Side-chain replacements in a nanobody against a bacterial DUF2190 protein

The nanobody covered a patch of strands and loops on its target, a bacterial DUF2190 family protein or possibly one domain of it. The patch offered a cluster of hydrophobic side chains together with polar and charged groups. Every structure and outcome described here came from computer prediction, and nothing was measured at the bench.

Target sequence: MSYQPGDRFTEVAGADLSTKRYHIVKLNTDGQVVLASAATDAIIGVLDNEPKQGEVAEVVTANGQGTFRVKAANATIAKDAFITTDANGKAVATTTTGNRVIGRAVRAFAANEIGEYIKANEKY

Starting nanobody: QVQLVESGGSLVQPGGSLRLSCAASGRTSSLKSMGWFRQAPGKEREFVAAILLIIGVANYADSAKGRFTLSRDNTKNTVYLQMNSLKPDDTAVYYCAAFNRHLLGPPWESVDYWGQGTQVTVSS

Modelled complex:
Amino acid sequence: MSYQPGDRFTEVAGADLSTKRYHIVKLNTDGQVVLASAATDAIIGVLDNEPKQGEVAEVVTANGQGTFRVKAANATIAKDAFITTDANGKAVATTTTGNRVIGRAVRAFAANEIGEYIKANEKY
Amino acid sequence: QVQLVESGGSLVQPGGSLRLSCAASGRTSSLKSMGWFRQAPGKEREFVAAILLIIGVANYADSAKGRFTLSRDNTKNTVYLQMNSLKPDDTAVYYCAAFNRHLLGPPWESVDYWGQGTQVTVSS
């Protein structure tokens, strides 16, 4: 796996995200990192550290290339499914046009597991 | 110390398309986000869309989702608003906005620089 410019984004955590590594995130109205809560949110990527509120959040960006990890919600995700967020920043499969996606499952995810996705900017 | 120049506003029929451009010049290295607001006669200026310049993630007002696409070309310090399926309610002066912070939405009071505006008119 190779590093690419623009694969990482850093900004202040707008909430306590210390238990939320691998959850899907967005920016709040103050430009700070918080969990995404709807599939139509402006998802910026997946959290890759454990910041408390006011600490720096490190985010694997939603655009670009590569294979990364995300926390599945309480449902399985099939191989190759497009992935969006549930209300708690966890990965769920989607086939809905207009939902924001972070990518596609590289292999099946069990419920509540951390699985692998490959970035894809489809279904915008 | 940042100047924003919009172009591309025109008269179009309902269902038509337009592409607006906004070029930034001056001390553009401070800019983190750019976007568009619009103002119809007798109405308040309202958010349309904004994009993070470093990673290209965009957010849209509900009225724009699915019809408008915001993109950027950092080599030209320019953002583009592709507007499809235009309706008479889209008639407004469209203002380019730029932010010194990573902001993807309202309020308009957080905008650091405004363009002069470009008129979009949708009528048969």

Residues are numbered sequentially along each chain, without an antibody numbering scheme. On the target, strands supplied Phe9, Glu11, Leu27, Ile44 and Thr61, while loops supplied Thr29, Asp30, Ala42, Asn63 and Arg100. The starting nanobody met this surface with CDR2 (residues 52, 54, 55 and 57 to 59) and CDR3 (residues 101 to 103). Each variant was made from the best design so far and compared with it.

1. Ile54Ser, in CDR2, was predicted to be beneficial. The isoleucine had rested against target Phe9, which the smaller serine only grazed. Two binder neighbors gained contacts, however: Ile55 with target Ile44, and Val57 with target Ala42. Removing bulk may have let the loop settle more closely on the hydrophobic surface. This variant became the best design so far, and Ser54 was carried forward.

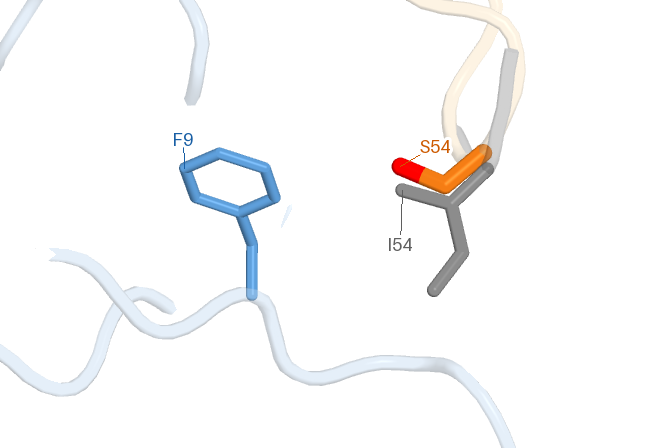
Ile54Ser beside target Phe9, with the old side chain in gray, the new one in orange and target residues in blue. These views use one predicted model apiece and draw its polar contacts as dashes; the text follows the consensus of the predictions, so the two can differ.

2. His102Phe, in CDR3, gave a large predicted loss, and the binder could no longer be placed reliably. The histidine had lain against target Phe9 and, in the starting design, had also hydrogen-bonded to target Glu11. Phenylalanine keeps a flat ring but has no ring nitrogens, so the site may need polarity as well as shape.

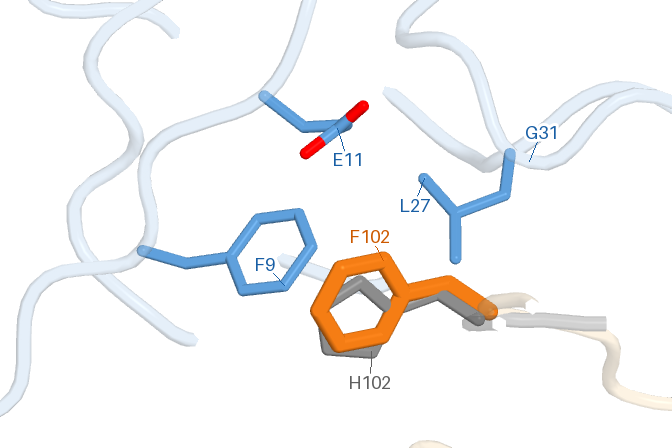
His102Phe with target Phe9, Glu11, Leu27 and Gly31.

3. Leu52Tyr, in CDR2, was a much poorer predicted binder. The leucine had fitted against both Phe9 and Leu27 of the target, whereas the tyrosine variant had no dependable binding geometry. A rigid ring tipped with a hydroxyl was probably a poor match for this nonpolar spot.

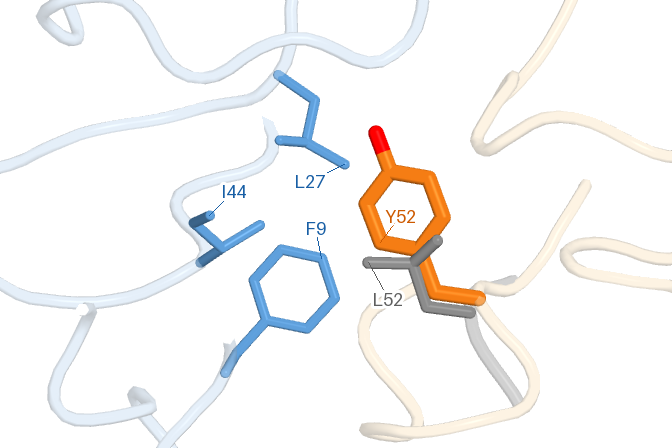
Leu52Tyr with target Phe9, Leu27 and Ile44.

4. For Leu52Met + Leu104Lys, the predicted effect was strongly negative, and the complex became uncertain. Methionine put an unbranched, flexible chain where leucine had met target Phe9 and Leu27. In CDR3, lysine brought a charge to a position that had lightly brushed target Leu27 and Ala42. Either could have disturbed the hydrophobic contact, and the pair did not show which.

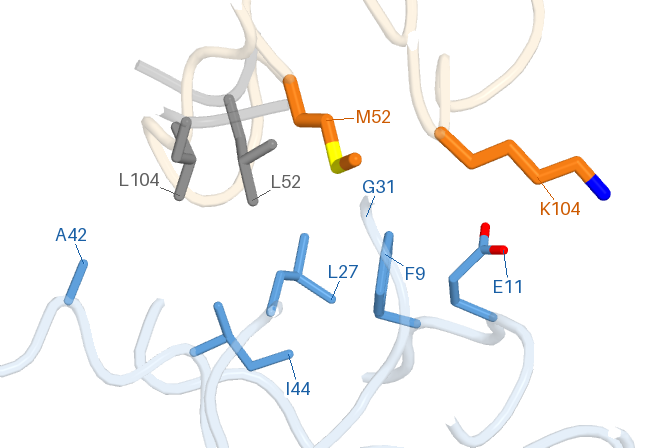
Leu52Met + Leu104Lys with target Phe9, Glu11, Leu27, Gly31, Ala42 and Ile44.

5. Arg101Tyr, in CDR3, was predicted to be highly deleterious. The arginine had donated a hydrogen bond to the backbone of target Asp30, and with tyrosine no trustworthy arrangement emerged. Arginine's flexible reach and positive charge plausibly suited this acidic loop better than a stiff, neutral ring.

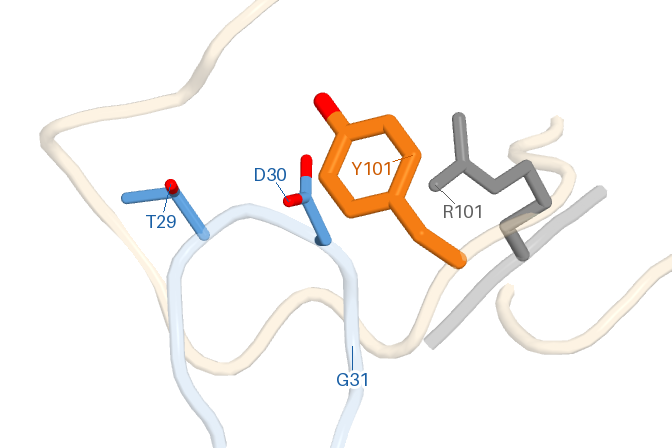
Arg101Tyr with target Thr29, Asp30 and Gly31.

6. Ile55Val, in CDR2, produced a predicted loss. Valine kept the contacts with target Phe9 and Thr61 and the backbone hydrogen bond to target Asn63 but, being one carbon shorter, no longer reached target Ile44. Binder Val57 also lost target Ala42. In CDR3, Arg101 traded its hydrogen bond to the backbone of target Asp30 for a salt bridge with that residue, and Pro107 met target Thr29. These additions apparently did not make up for the thinner hydrophobic contact.

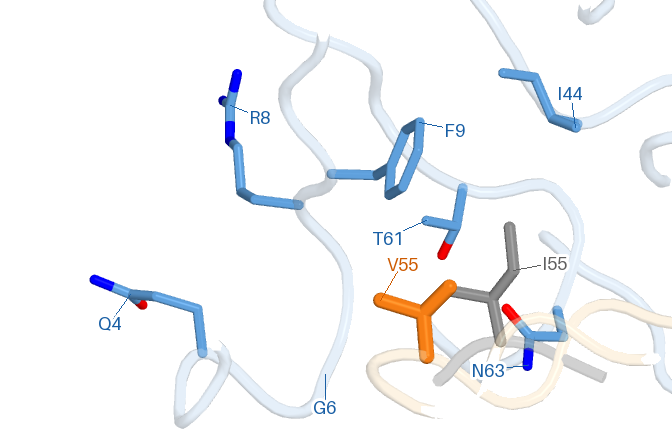
Ile55Val with target Arg8, Phe9, Ile44, Thr61 and Asn63 among the residues drawn.

7. With Ile55Thr, the predicted loss was large. Where isoleucine had touched target Phe9, Ile44 and Thr61, the threonine variant could not be positioned with any certainty. Threonine is about the size of valine, with a hydroxyl in place of a methyl. Since valine had kept the complex together, polarity seemed to cost more here than shortening alone.

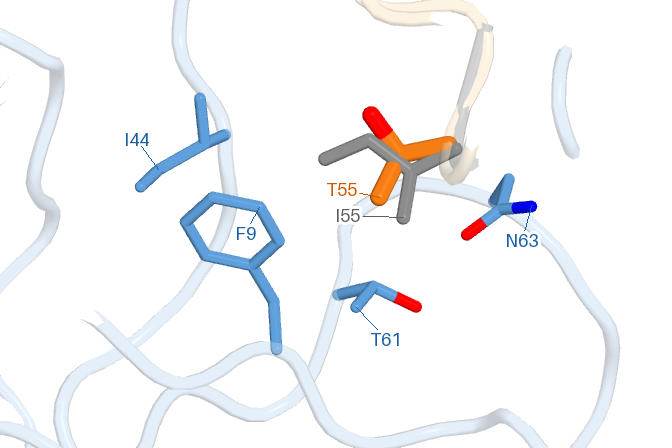
Ile55Thr, laid onto the earlier design's pose, with target Phe9, Ile44, Thr61 and Asn63.

8. Ser29Phe, in CDR1, was predicted to be neutral. Neither side chain made a persistent contact with the target, so the added ring presumably had nothing to rest against. The best design so far kept its serine.

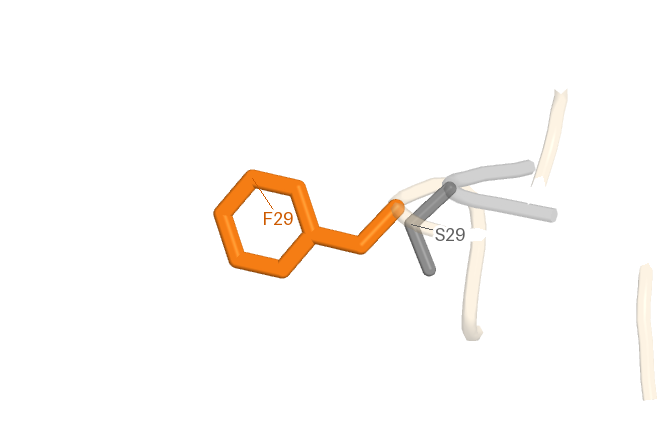
Ser29Phe, with no target residue close enough to be drawn.

9. Leu52Phe was predicted to be strongly deleterious. Leucine's fit against target Phe9 and Leu27 gave way to an unresolved binding mode, as it had with tyrosine. Because phenylalanine has no hydroxyl, the size or flat shape of the ring was the likelier problem in both variants.

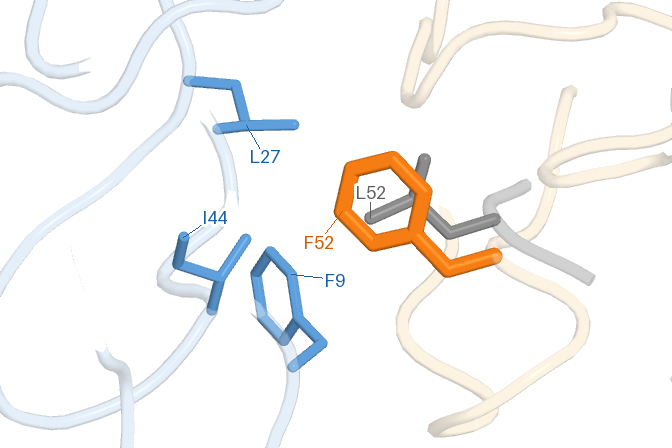
Leu52Phe with target Phe9, Leu27 and Ile44.

10. Ser54Thr + Ala58Arg, both in CDR2, made a poorer predicted binder. Threonine skimmed target Phe9 just as serine had. Residue 58 kept its backbone hydrogen bond to target Arg100, and its long new side chain added no contact. Binder Ile55, however, lost target Ile44. Branching at 54 may have reversed some of the loop's earlier settling, or the new positive charge may have been unwelcome near target Arg100, but the two effects could not be separated.

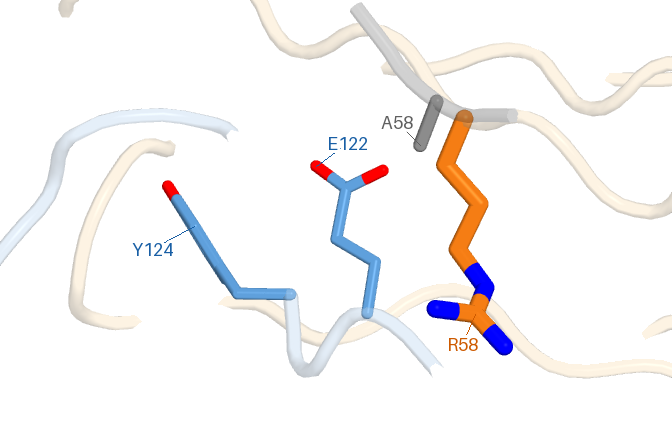
Ala58Arg with target Glu122 and Tyr124.

11. The predicted effect of Val57Ala, in CDR2, was sharply negative. Valine had spanned target Ala42 and Ile44, and without its two methyl groups the binder found no well-defined seat. Alanine was probably too short to cover this part of the hydrophobic surface.

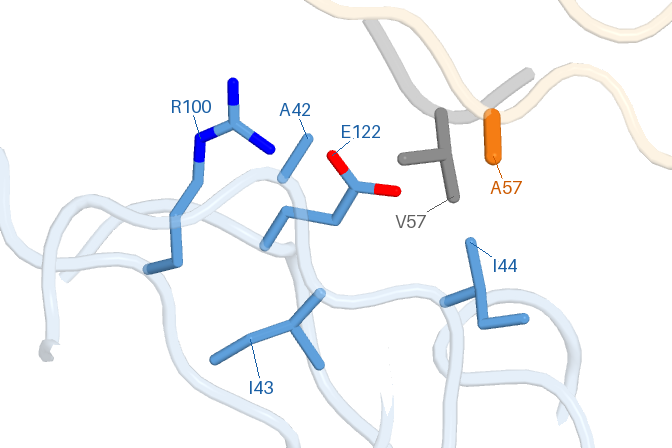
Val57Ala with target Ala42, Ile43, Ile44, Arg100 and Glu122.

12. Leu52Phe + Leu103Phe brought a large predicted loss, with no reliable placement on the target. The leucine at 52 had contacted target Phe9 and Leu27, and the one at 103, in CDR3, had leaned on target Asp30. Leu52Phe had done comparable damage alone, so this showed only that a ring at 103 did not rescue it.

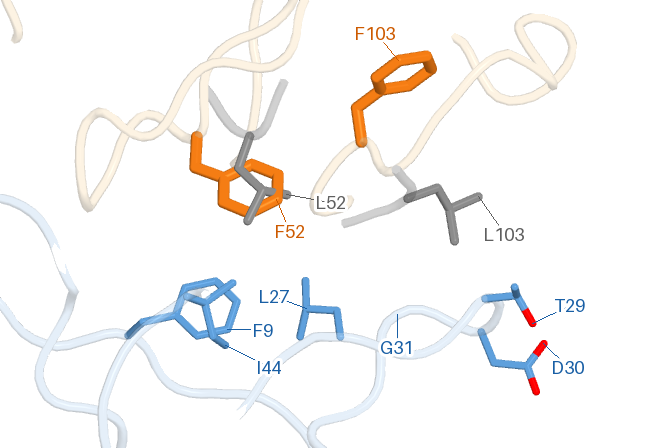
Leu52Phe + Leu103Phe with target Phe9, Leu27, Thr29, Asp30, Gly31 and Ile44.

13. His102Leu was a far poorer predicted binder. The histidine's contact with target Phe9 was replaced by no credible interface. Leucine can make hydrophobic contacts but, like phenylalanine, offers no side-chain hydrogen bond to the nearby target Glu11. Together the two variants suggested that a nonpolar group was not enough here.

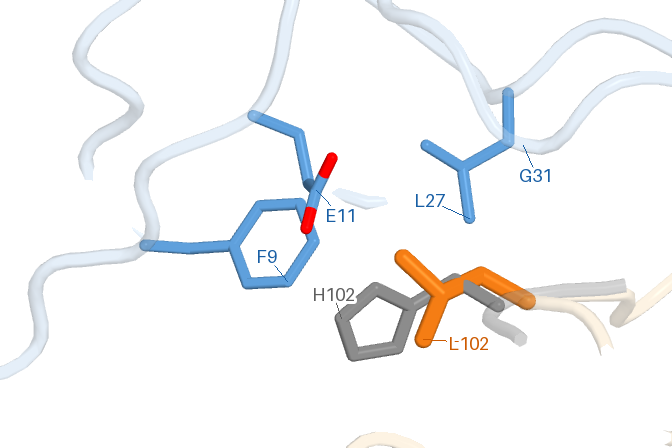
His102Leu with target Phe9, Glu11, Leu27 and Gly31.

14. Val57Ser led to a large predicted loss. The binder could still be placed, but serine gave up valine's contacts with target Ala42 and Ile44 and only brushed target Asn63. Binder Ile55 also came away from Ile44, so both CDR2 contacts with that target residue were gone. As with alanine, too little hydrophobic bulk was the likely cause.

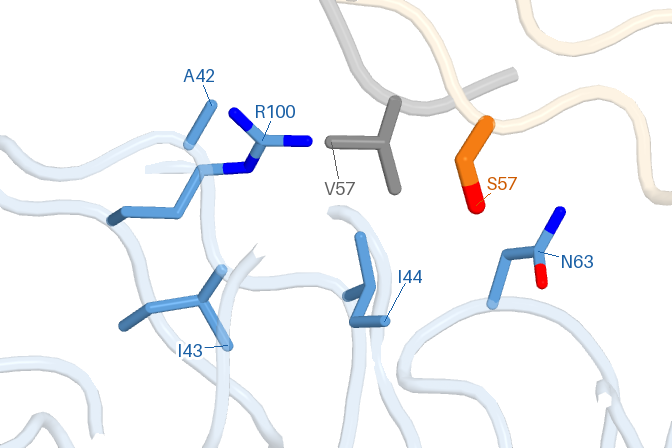
Val57Ser with target Ala42, Ile43, Ile44, Asn63 and Arg100.

15. Leu52Arg + His102Trp was predicted to be severely deleterious, leaving the binder's position in doubt. Both original residues had touched target Phe9, and Leu52 had also reached target Leu27. Arginine put a charge against these nonpolar groups, while tryptophan needed much more room than histidine. Either could account for the result.

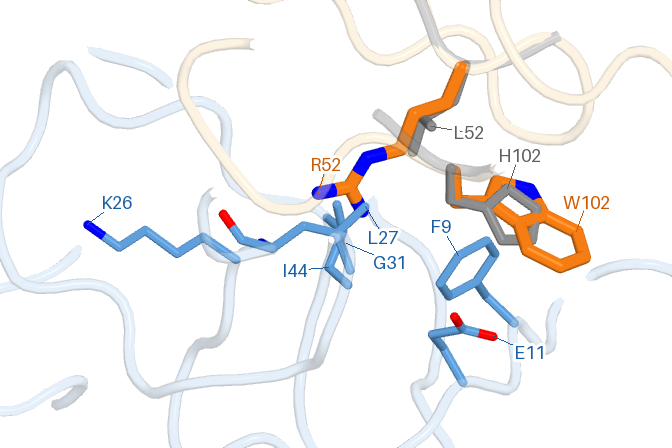
Leu52Arg + His102Trp, laid onto the earlier design's pose, with target Phe9, Glu11, Lys26, Leu27, Gly31 and Ile44.

16. For Leu52Ala, the predicted effect was negative and large. Alanine held neither of leucine's contacts with target Phe9 and Leu27, and binder Arg101 lost its hydrogen bond to the backbone of target Asp30. With a smaller side chain faring badly as well as the aromatic ones, this position seemed to need a close match in volume and shape.

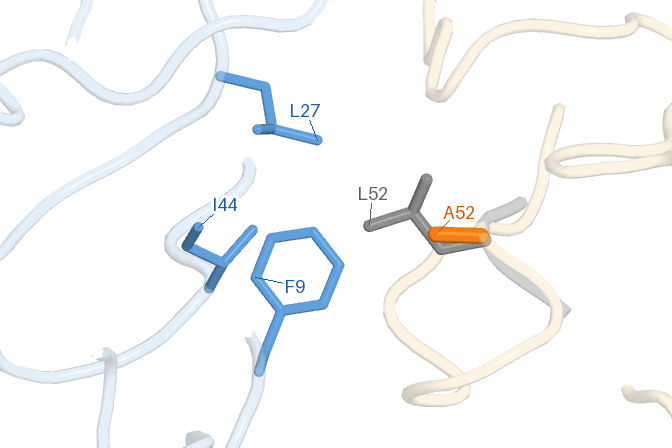
Leu52Ala with target Phe9, Leu27 and Ile44.

17. Val57Ile + Gly105Asp gave a predicted gain. Isoleucine kept valine's contact with target Ile44 and touched target Asn63 in place of Ala42. Residue 105, in CDR3, made no lasting target contact as either glycine or aspartate. Elsewhere, binder Asn59 gained a hydrogen bond to target Arg100, His102 reached target Leu27, and Leu103 moved from target Asp30 to Thr29, while Ile55 lost target Ile44. A fuller side chain at 57 may have improved the fit, or Asp105 may have reshaped CDR3, but neither was tested alone. Both were kept in the new best design so far.

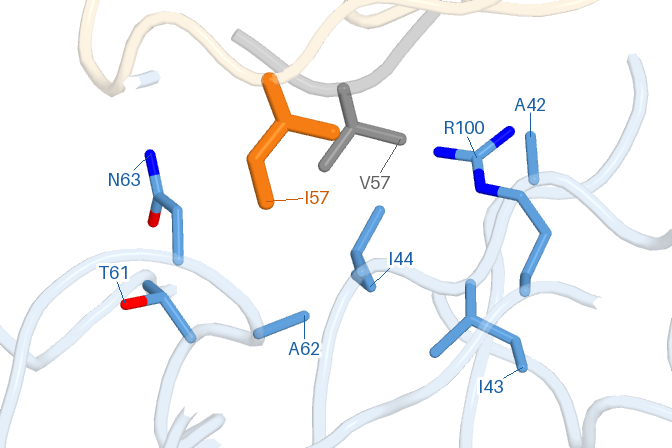
Val57Ile with target Ala42, Ile43, Ile44, Thr61, Ala62, Asn63 and Arg100.

The best design overall carried Ile54Ser + Val57Ile + Gly105Asp. It was a far better predicted binder than the starting nanobody, and its interface was modelled with confidence.

Final nanobody: QVQLVESGGSLVQPGGSLRLSCAASGRTSSLKSMGWFRQAPGKEREFVAAILLSIGIANYADSAKGRFTLSRDNTKNTVYLQMNSLKPDDTAVYYCAAFNRHLLDPPWESVDYWGQGTQVTVSS

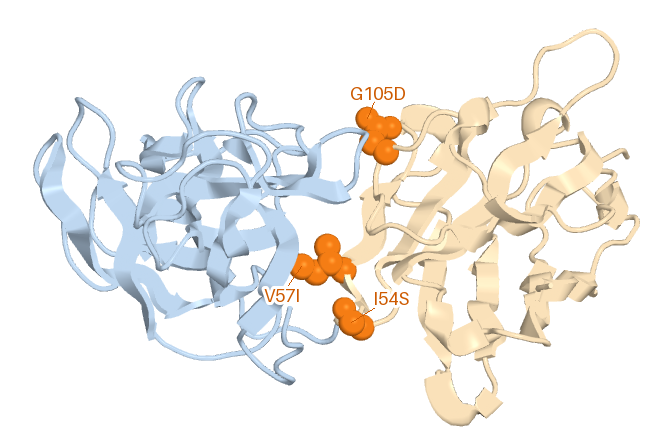
The whole final complex, with the target in pale blue, the binder in pale orange and the side chains that differ from the start as orange spheres.

Against this target, the predictions favor closely fitted aliphatic side chains from CDR2 over the hydrophobic cluster. They call for leucine at binder position 52 against target Phe9 and Leu27, isoleucine at 55 against target Phe9 and Thr61, and valine or isoleucine at 57 against target Ile44. At 54, small serine is preferred to isoleucine. In CDR3 they favor histidine at 102, which in the final design touched target Phe9 and Leu27 while hydrogen-bonding to target Glu11. Arginine is preferred to tyrosine at 101, although it was not among the final design's main contacts.

Around this core, the final model had hydrogen bonds from the binder backbone at 55 and 58 to target Asn63 and Arg100, respectively. Binder Asn59 also bonded to Arg100, Asn59 and Leu104 lay against target Ala42, and Leu103 met target Thr29, though none of these three binder residues was tested alone.

The predictions argue against rings or alanine at 52, shorter or polar side chains at 55, small ones at 57, and purely nonpolar substitutes for His102. They give no reason to add bulk at binder position 29, which lay away from the target.